# Substitutions in a minibinder against a carrier domain-containing protein

The target was a carrier domain-containing protein from Actinomycetes, or possibly one domain of it.

Target sequence: MHDTLKPIVDWLRERNPELDEIPTDLDLIENRLVDSLGFMEFILLLEDVVGHELPVAELSVDQFRTLDTIEENFLGGERSH

Starting binder sequence: PEEELRRYRRLKRRFRRVYAEKRRLERELRAQGVEIRDFYEVSPELLRAHPEYRRVHDEYMYARERLLEAEARAAQ

Computed backbone of the complex, before any changes:
Amino acid sequence: MHDTLKPIVDWLRERNPELDEIPTDLDLIENRLVDSLGFMEFILLLEDVVGHELPVAELSVDQFRTLDTIEENFLGGERSH
Amino acid sequence: PEEELRRYRRLKRRFRRVYAEKRRLERELRAQGVEIRDFYEVSPELLRAHPEYRRVHDEYMYARERLLEAEARAAQ
């Protein structure tokens, strides 16, 4: 698991204590792990992880639907592997 | 304008701080065996039993609402 994603994974487990391991391709929106009530908290957490403000009004759920897409869209990870 | 963006960022910083404190207290309560089922509508009995948590939860809900309002204003 990518260490920069750890705060997000910890947050997801805190709010869903029955989760053991979260596959990186699990749909976080369809499974209600990020919903409308927790969205503000999630975005502020994501901003802490990426180190800058996010344009919330321009975000779409597809940009953070899975841990893989969060890493690709916000962490700038190179996909050399 | 610029004052609204500065207010938004100030509210965001306060919300981050209050939310971190709320999460810390929730972890402590869970370690004591206290069940917290709803993070937004916490039971009145739990709040009466834990005045420190009640204070932080009230600050969290207020700060959250102020930040949501400020975000909408700063977007325009």
């Amino acid at each position: 698991m990518h260490d920069t994603l750890k705060p997000i994974v910890d947050w997801l487990r805190e709010r869903n204590p029955e989760l053991d391991e979260i596959p990186t391709d699990l749909d976080l929106i369809e499974n209600r792990l990020v919903d409308s009530l927790g969205f503000m908290e999630f975005i502020l957490l994501l901003e802490d992880v990426v180190g800058h403000e996010l344009p919330v009004a321009e975000l779409s759920v597809d940009q953070f639907r899975t841990l893989d897409t969060i890493e690709e869209n916000f962490l700038g990870g190179e996909r050399s592997h | 304008p610029e004052e609204e963006l500065r207010r938004y960022r100030r509210l965001k910083r306060r919300f981050r701080r209050v939310y971190a404190e709320k999460r810390r207290l929730e972890r402590e309560l869970r370690a004591q065996g206290v069940e917290i089922r709803d993070f937004y509508e916490v039971s009145p009995e739990l709040l009466r039993a834990h005045p420190e948590y009640r204070r932080v939860h009230d600050e969290y809900m207020y700060a959250r609402e102020r930040l949501l309002e400020a975000e909408a204003r700063a977007a325009q």

Nothing here was measured experimentally; all structures and binding effects are computational predictions.

## 1. Phe15 to Tyr, Glu71 to Gln

This binder variant was predicted to be destabilizing for binding, and the starting design remained the parent. Phe15, on binder helix 1, had rested against target Met40, Glu41 and Leu44, while Glu71, on helix 3, only grazed target Met40 and Val56. The variant could not be placed reliably. An added hydroxyl may be costly beside methionine and leucine, but neither substitution was tested alone.

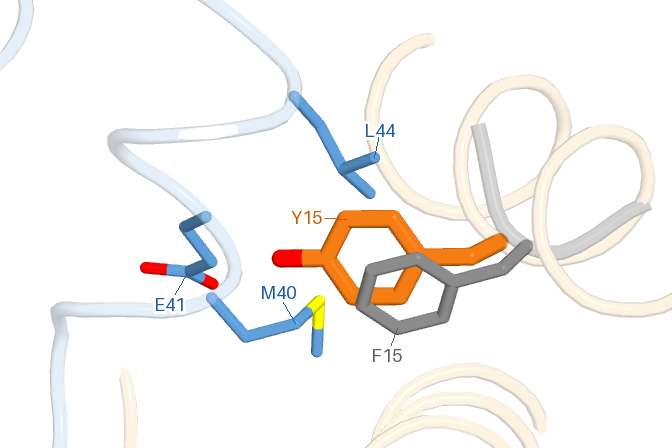
Phe15 to Tyr, with the old side chain in gray, the new one in orange, and target Met40, Glu41 and Leu44 in blue. Here and below, any dashes link polar atoms that lie close in one sampled model; the text counts only contacts that most of the models share.

## 2. Phe15 to Trp, Arg16 to Lys

Compared with the parent, these substitutions produced far looser predicted binding and were discarded. Binder Arg16 had formed salt bridges with target Glu47 and Asp48 and a hydrogen bond to the backbone of target Leu44. No dependable arrangement emerged for the variant. Tryptophan may have been too bulky for the site of Phe15, or lysine unable to match arginine's reach.

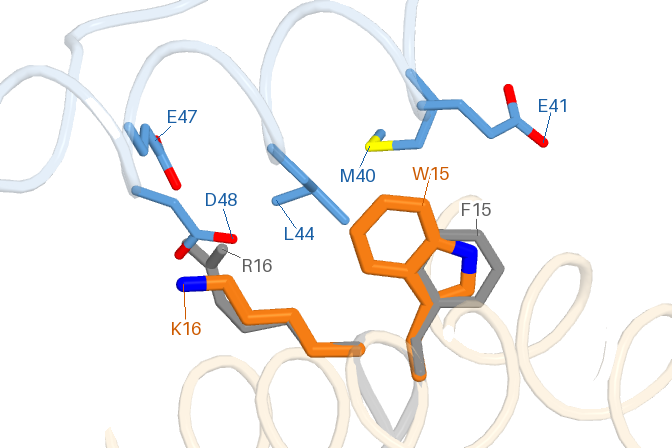
Phe15 to Trp and Arg16 to Lys, overlaid on the parent's pose, near target Met40, Glu41, Leu44, Glu47 and Asp48.

## 3. Arg30 to Lys, Phe39 to Trp, Val42 to Ala, Leu67 to Val

Bearing these substitutions, the binder was predicted to bind more strongly and became the parent. The new residues behaved like the old: Lys30 brushed target Glu14, Trp39 in the loop lay against target Arg15, Val67 met target Met40, and Ala42 had no lasting contact. Binder Arg64 gained packing against Met40, while binder Tyr40 lost its hydrogen bond to target Glu41. These contacts do not clearly explain the gain.

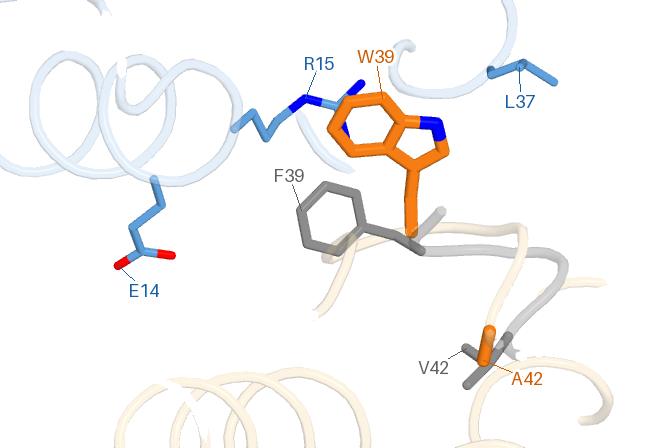
Phe39 to Trp and Val42 to Ala, with target Glu14, Arg15 and Leu37.

## 4. Arg64 to Val, Val67 to Met

With this pair on binder helix 3, predicted binding was sharply down, and the parent was kept. Arg64 had hydrogen-bonded to the backbone of target Leu37, leaned on Met40 and paired with Glu41. Valine, short and uncharged, only skimmed Leu37, although Met67 still met Met40. The binder shifted, separating its Arg27 from target Glu14 and its Leu68 from Met40. Losing the arginine's polar contacts plausibly contributed.

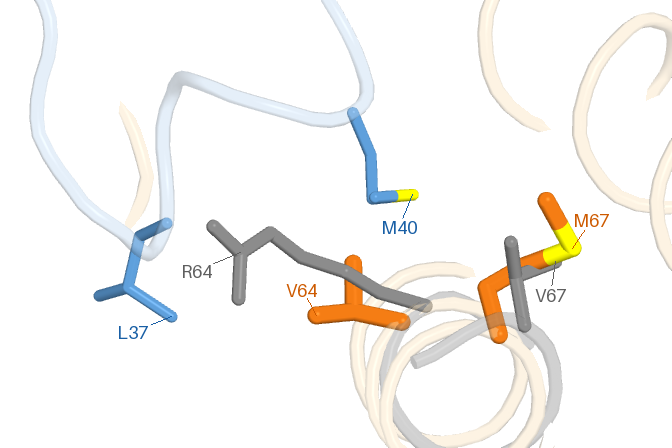
Arg64 to Val and Val67 to Met near target Leu37 and Met40, with the parent overlaid on the new pose.

## 5. Tyr19 to Phe, Arg23 to Trp, Tyr40 to Phe, Arg64 to Leu

The computed verdict was strongly destabilizing for binding, and the variant was dropped. Its placement was uncertain, but the new side chains could not reproduce the hydrogen bond from Tyr19 to target Trp11, or the salt bridges from Arg23 to target Glu14 and Arg64 to target Glu41. Together they probably removed too much polar chemistry.

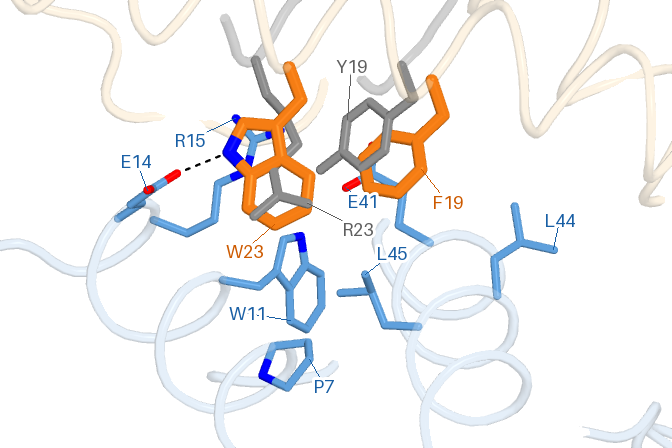
Arg23 to Trp and Tyr19 to Phe, with target residues including Trp11, Glu14, Arg15 and Glu41.

## 6. Asp38 to Glu, Trp39 to Tyr, Tyr60 to Leu, Arg64 to Phe

Relative to the parent, this set produced much looser predicted binding and was not retained. Binder Tyr60 and Arg64 had both engaged target Glu41, through a hydrogen bond and a salt bridge respectively. Leucine and phenylalanine offer a carboxylate neither, which may explain the loss. However, no trustworthy complex was obtained, and the loop substitutions could also have mattered.

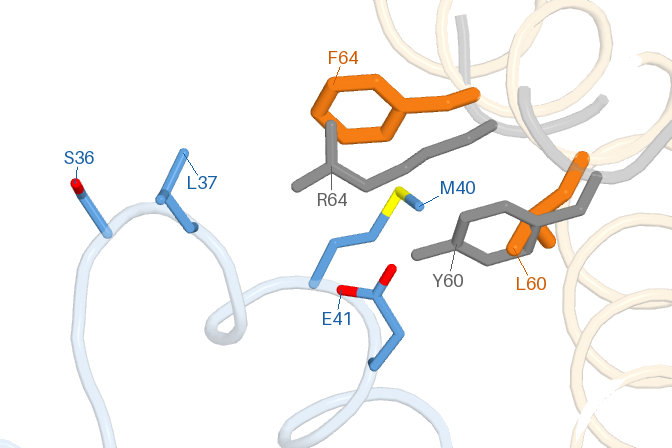
Arg64 to Phe and Tyr60 to Leu, overlaid on the parent's pose, near target Ser36, Leu37, Met40 and Glu41.

## 7. Trp39 to Phe, Arg64 to Phe

Carrying both phenylalanines, the binder was predicted to bind far less strongly, so the parent stood. Binder Phe39 lay against target Glu14 as well as Arg15. Phe64 settled onto target Leu37 and Met40 but gave up the arginine's backbone hydrogen bond and its salt bridge to target Glu41. Nonpolar contact apparently did not compensate, and binder Leu68 also came away from Met40.

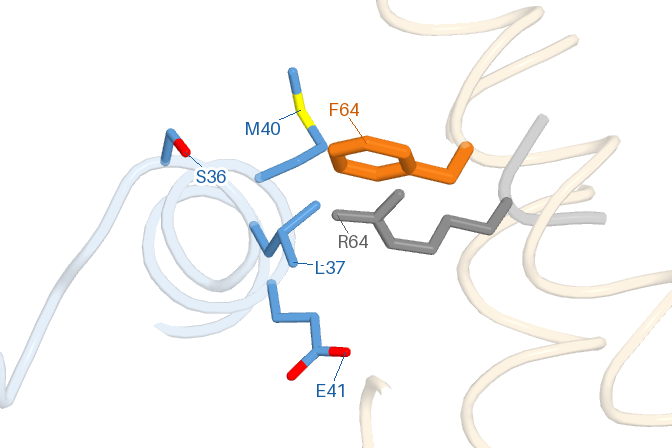
Arg64 to Phe beside target Ser36, Leu37, Met40 and Glu41.

## 8. Lys30 to Arg, Glu71 to Leu

With these substitutions on the binder, predicted binding was up, and the variant became the parent. Glu71 had scarcely reached target Val56, whereas leucine nestled against it, a natural pairing of aliphatic side chains. Position 30 still only brushed target Glu14. Leucine seems the likelier contributor but was not isolated, and binder Tyr19 also gained packing with target Trp11, and binder Arg37 a salt bridge to target Glu18.

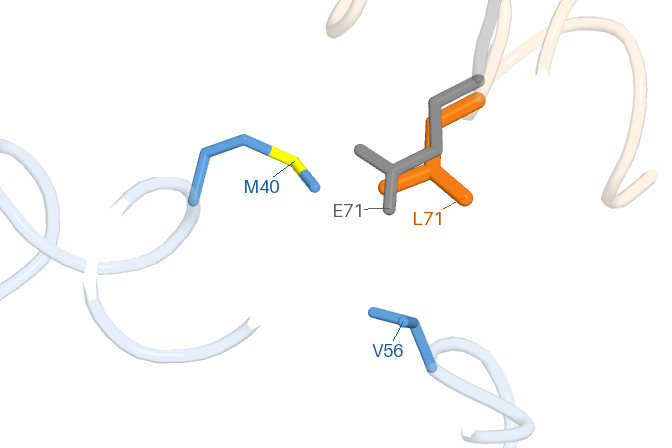
Glu71 to Leu beside target Met40 and Val56.

## 9. Lys12 to Asn, Arg23 to Trp

This variant was computed to be severely destabilizing for binding and was set aside. On binder helix 1, Lys12 had stretched along target Leu44 and formed salt bridges with target Glu47 and Glu53, while Arg23 paired with target Glu14. The variant had no reliable binding mode. Removing positive charges that faced acidic residues is a reasonable explanation.

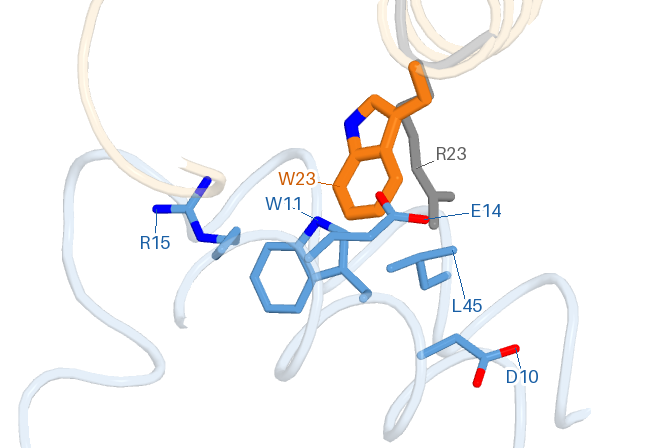
Arg23 to Trp, overlaid on the parent's pose, near target Asp10, Trp11, Glu14, Arg15 and Leu45.

## 10. Tyr19 to Arg, Ile36 to Pro, Asp38 to Glu, Asp58 to Glu

These binder substitutions produced looser predicted binding than the parent, which was retained. Tyr19 had both hydrogen-bonded to and rested against target Trp11. Arg19 lost those contacts and formed a salt bridge with target Glu41, while binder Arg64 lost its own bridge to Glu41. The arginines may have competed for the same carboxylate. The other new residues made no persistent target contact.

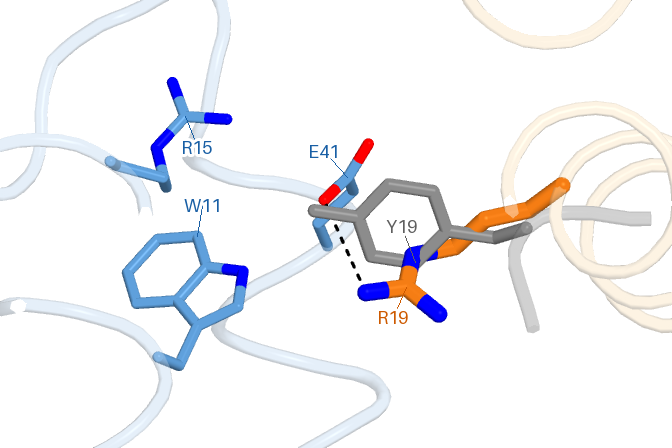
Tyr19 to Arg among target Trp11, Arg15 and Glu41.

## 11. Tyr19 to Leu, Arg64 to Phe

Bearing this pair, the binder was expected to bind less strongly, and neither substitution was kept. Leu19 stayed against target Glu41 but no longer engaged target Trp11. Phe64 again covered target Leu37 and Met40, at the expense of hydrogen bonds to the target backbone at Ser36 and Leu37 and the Glu41 salt bridge. The result suggests that this surface rewards polar partners as well as close fit.

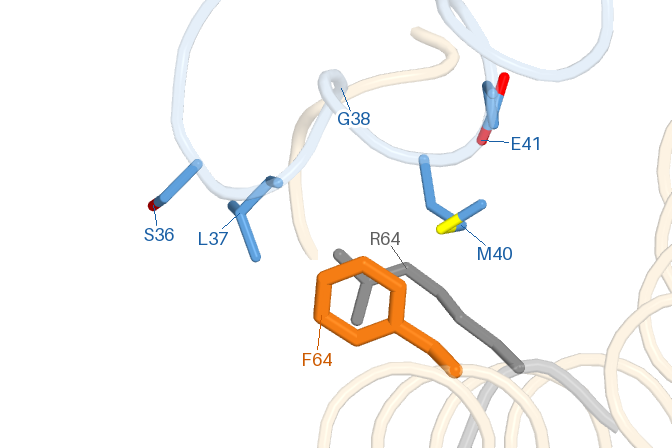
Arg64 to Phe with target Ser36, Leu37, Gly38, Met40 and Glu41.

## 12. Arg27 to Lys, Asp38 to Ala

With these substitutions, predicted binding was about flat, and the parent stayed. Binder Lys27 did not maintain the arginine's salt bridge to target Glu14, and binder Arg37 lost its bridge to target Glu18. Ala38, however, tucked against target Glu14 and Arg15, where aspartate had made only glancing contact with Arg15. The gains and losses may have cancelled, or each may have been minor.

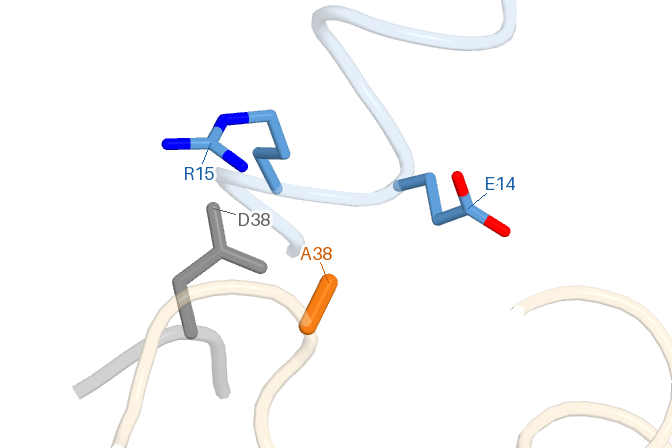
Asp38 to Ala beside target Glu14 and Arg15.

## 13. Pro51 to Met, Tyr60 to Phe

The predicted verdict was roughly neutral for binding, and the variant was not carried forward. Binder position 51 had no stable target contact with either residue. Lacking the hydroxyl, Phe60 lost the hydrogen bond to target Glu41 and lay against target Met40 and Leu44 as the binder shifted. Binder Tyr19 and Tyr53 gained hydrogen bonds to Glu41, perhaps making up the difference.

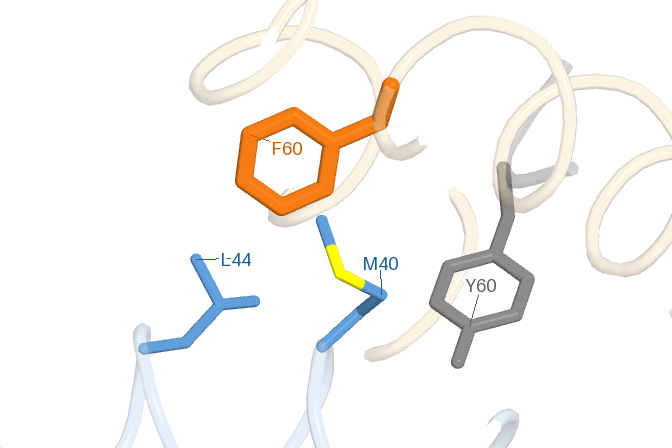
Tyr60 to Phe near target Met40 and Leu44, with the parent overlaid on the new pose.

## 14. Arg16 to Tyr, Arg64 to Trp

Compared with the parent, this pair produced far looser predicted binding and was rejected. Binder Arg16 had paired with target Glu47 and Asp48, and binder Arg64 with target Glu41. The variant could not be positioned with any certainty. Neutral aromatic rings cannot form those salt bridges, so both helices probably lost anchoring.

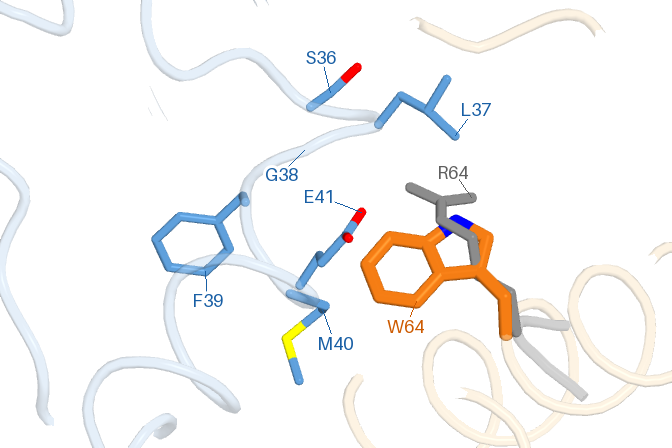
Arg64 to Trp beside the target stretch from Ser36 to Glu41.

## 15. Tyr8 to Asn, Leu68 to Trp

The binder bearing these substitutions was predicted to bind much less strongly, and the parent remained. Tyr8 had lightly touched target Met40, Glu53 and Val56, whereas asparagine made no lasting contact. Trp68 met Met40 as leucine had, and binder Arg37 lost its bridge to target Glu18. These modest differences do not readily explain so large a loss.

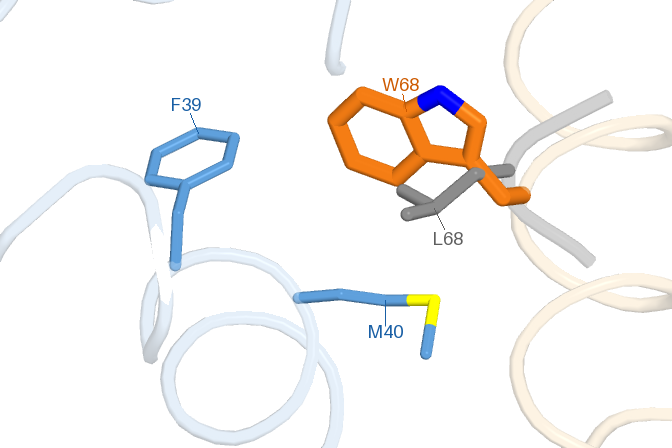
Leu68 to Trp beside target Phe39 and Met40.

## 16. Trp39 to Phe, Val67 to Ala

With this pair on the binder, predicted binding was up, giving a new parent. Trp39 no longer held a steady contact in the preceding parent, whereas phenylalanine lay against target Glu14 and Arg15. Ala67 retained contact with target Met40. Binder Tyr8 settled onto target Val56, binder Lys12 reached Met40, and binder Tyr19 hydrogen-bonded to target Glu41, although binder Arg27 and Arg37 lost their salt bridges. Smaller side chains may have allowed a closer fit, but neither can be credited alone.

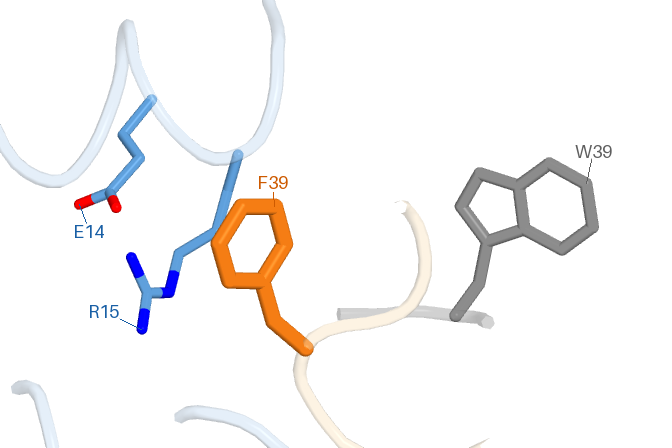
Trp39 to Phe near target Glu14 and Arg15, with the preceding parent overlaid on the new pose.

## 17. Arg9 to Leu, Arg16 to Tyr

This variant was modelled as strongly destabilizing for binding and was discarded. Binder Arg9 had formed a salt bridge with target Glu53, which leucine hardly reached. Tyr16 preserved packing against target Leu44 and hydrogen-bonded to target Glu47, but the salt bridges to Glu47 and Asp48 disappeared. This acidic patch appears to favor positive charge over a neutral donor.

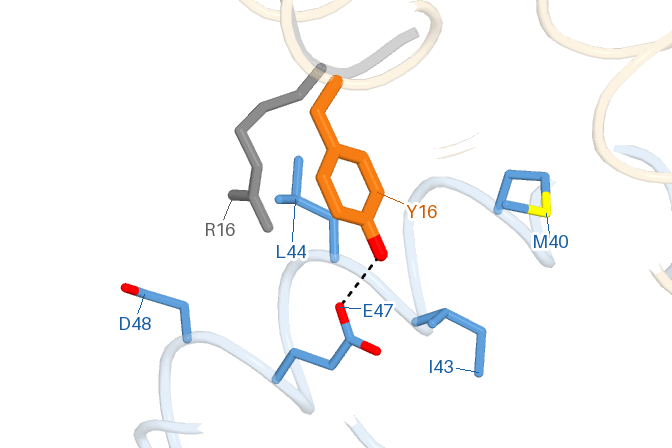
Arg16 to Tyr with target Met40, Ile43, Leu44, Glu47 and Asp48.

## 18. Leu5 to Met, Phe15 to Asn

These binder substitutions produced far looser predicted binding than the parent and were not kept. Met5 lost leucine's faint contact with target Val56. Whereas Phe15 had sat against target Met40, Glu41 and Leu44, Asn15 merely grazed target Asp48, and the binder adopted a different pose. A small polar amide probably could not replace the ring that helped seat helix 1.

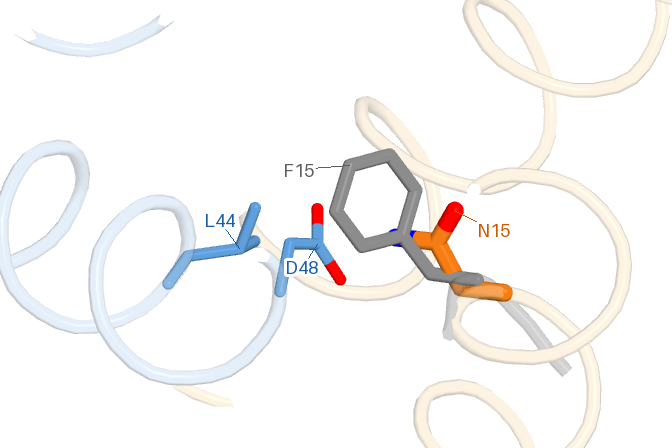
Phe15 to Asn near target Leu44 and Asp48, with the parent overlaid on the new pose.

## What the predictions favor

The best design was variant 16, with a confidently modelled interface and far better predicted binding than the start. Its net substitutions were Val42 to Ala, Leu67 to Ala and Glu71 to Leu.

Final binder sequence: PEEELRRYRRLKRRFRRVYAEKRRLERELRAQGVEIRDFYEASPELLRAHPEYRRVHDEYMYARERALEALARAAQ

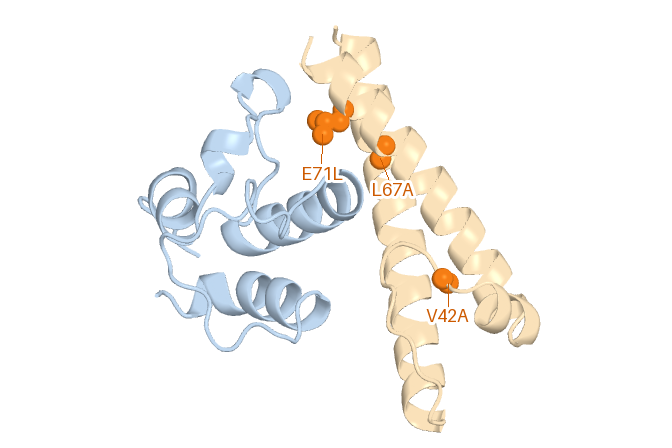
The whole final complex, with the target in pale blue, the binder in pale orange and side chains that differ from the start as orange spheres.

Because every variant combined substitutions, preferences at single positions are inferences. The predictions favor a nonpolar center, with binder Phe15 against target Met40 and Leu44, and a small residue at 67 and leucine at 68 beside Met40. Binder Tyr8 and Leu71 extended this center to target Val56.

Around it, they favor positive side chains facing the target's acids: binder Arg9, Lys12 and Arg16 toward Glu47, Asp48 and Glu53, and binder Arg23 toward Glu14. Target Glu41 appears to prefer hydrogen-bond donors, supplied by binder Tyr19 and Tyr60, although the Tyr60 hydroxyl was dispensable in a variant where other tyrosines took over. In the binder loop, aromatic Phe39 and Tyr40 covered the region of target Arg15 and Leu37. Arginine is also favored at binder position 64: every variant replacing it fared worse, even though its only contact in the final model was packing against Leu37.

The predictions argue against exchanging the basic residues at binder positions 9, 12, 16, 23 and 64 for neutral ones, making position 15 larger or more polar, replacing Tyr19, and adding bulk at 67 or 68.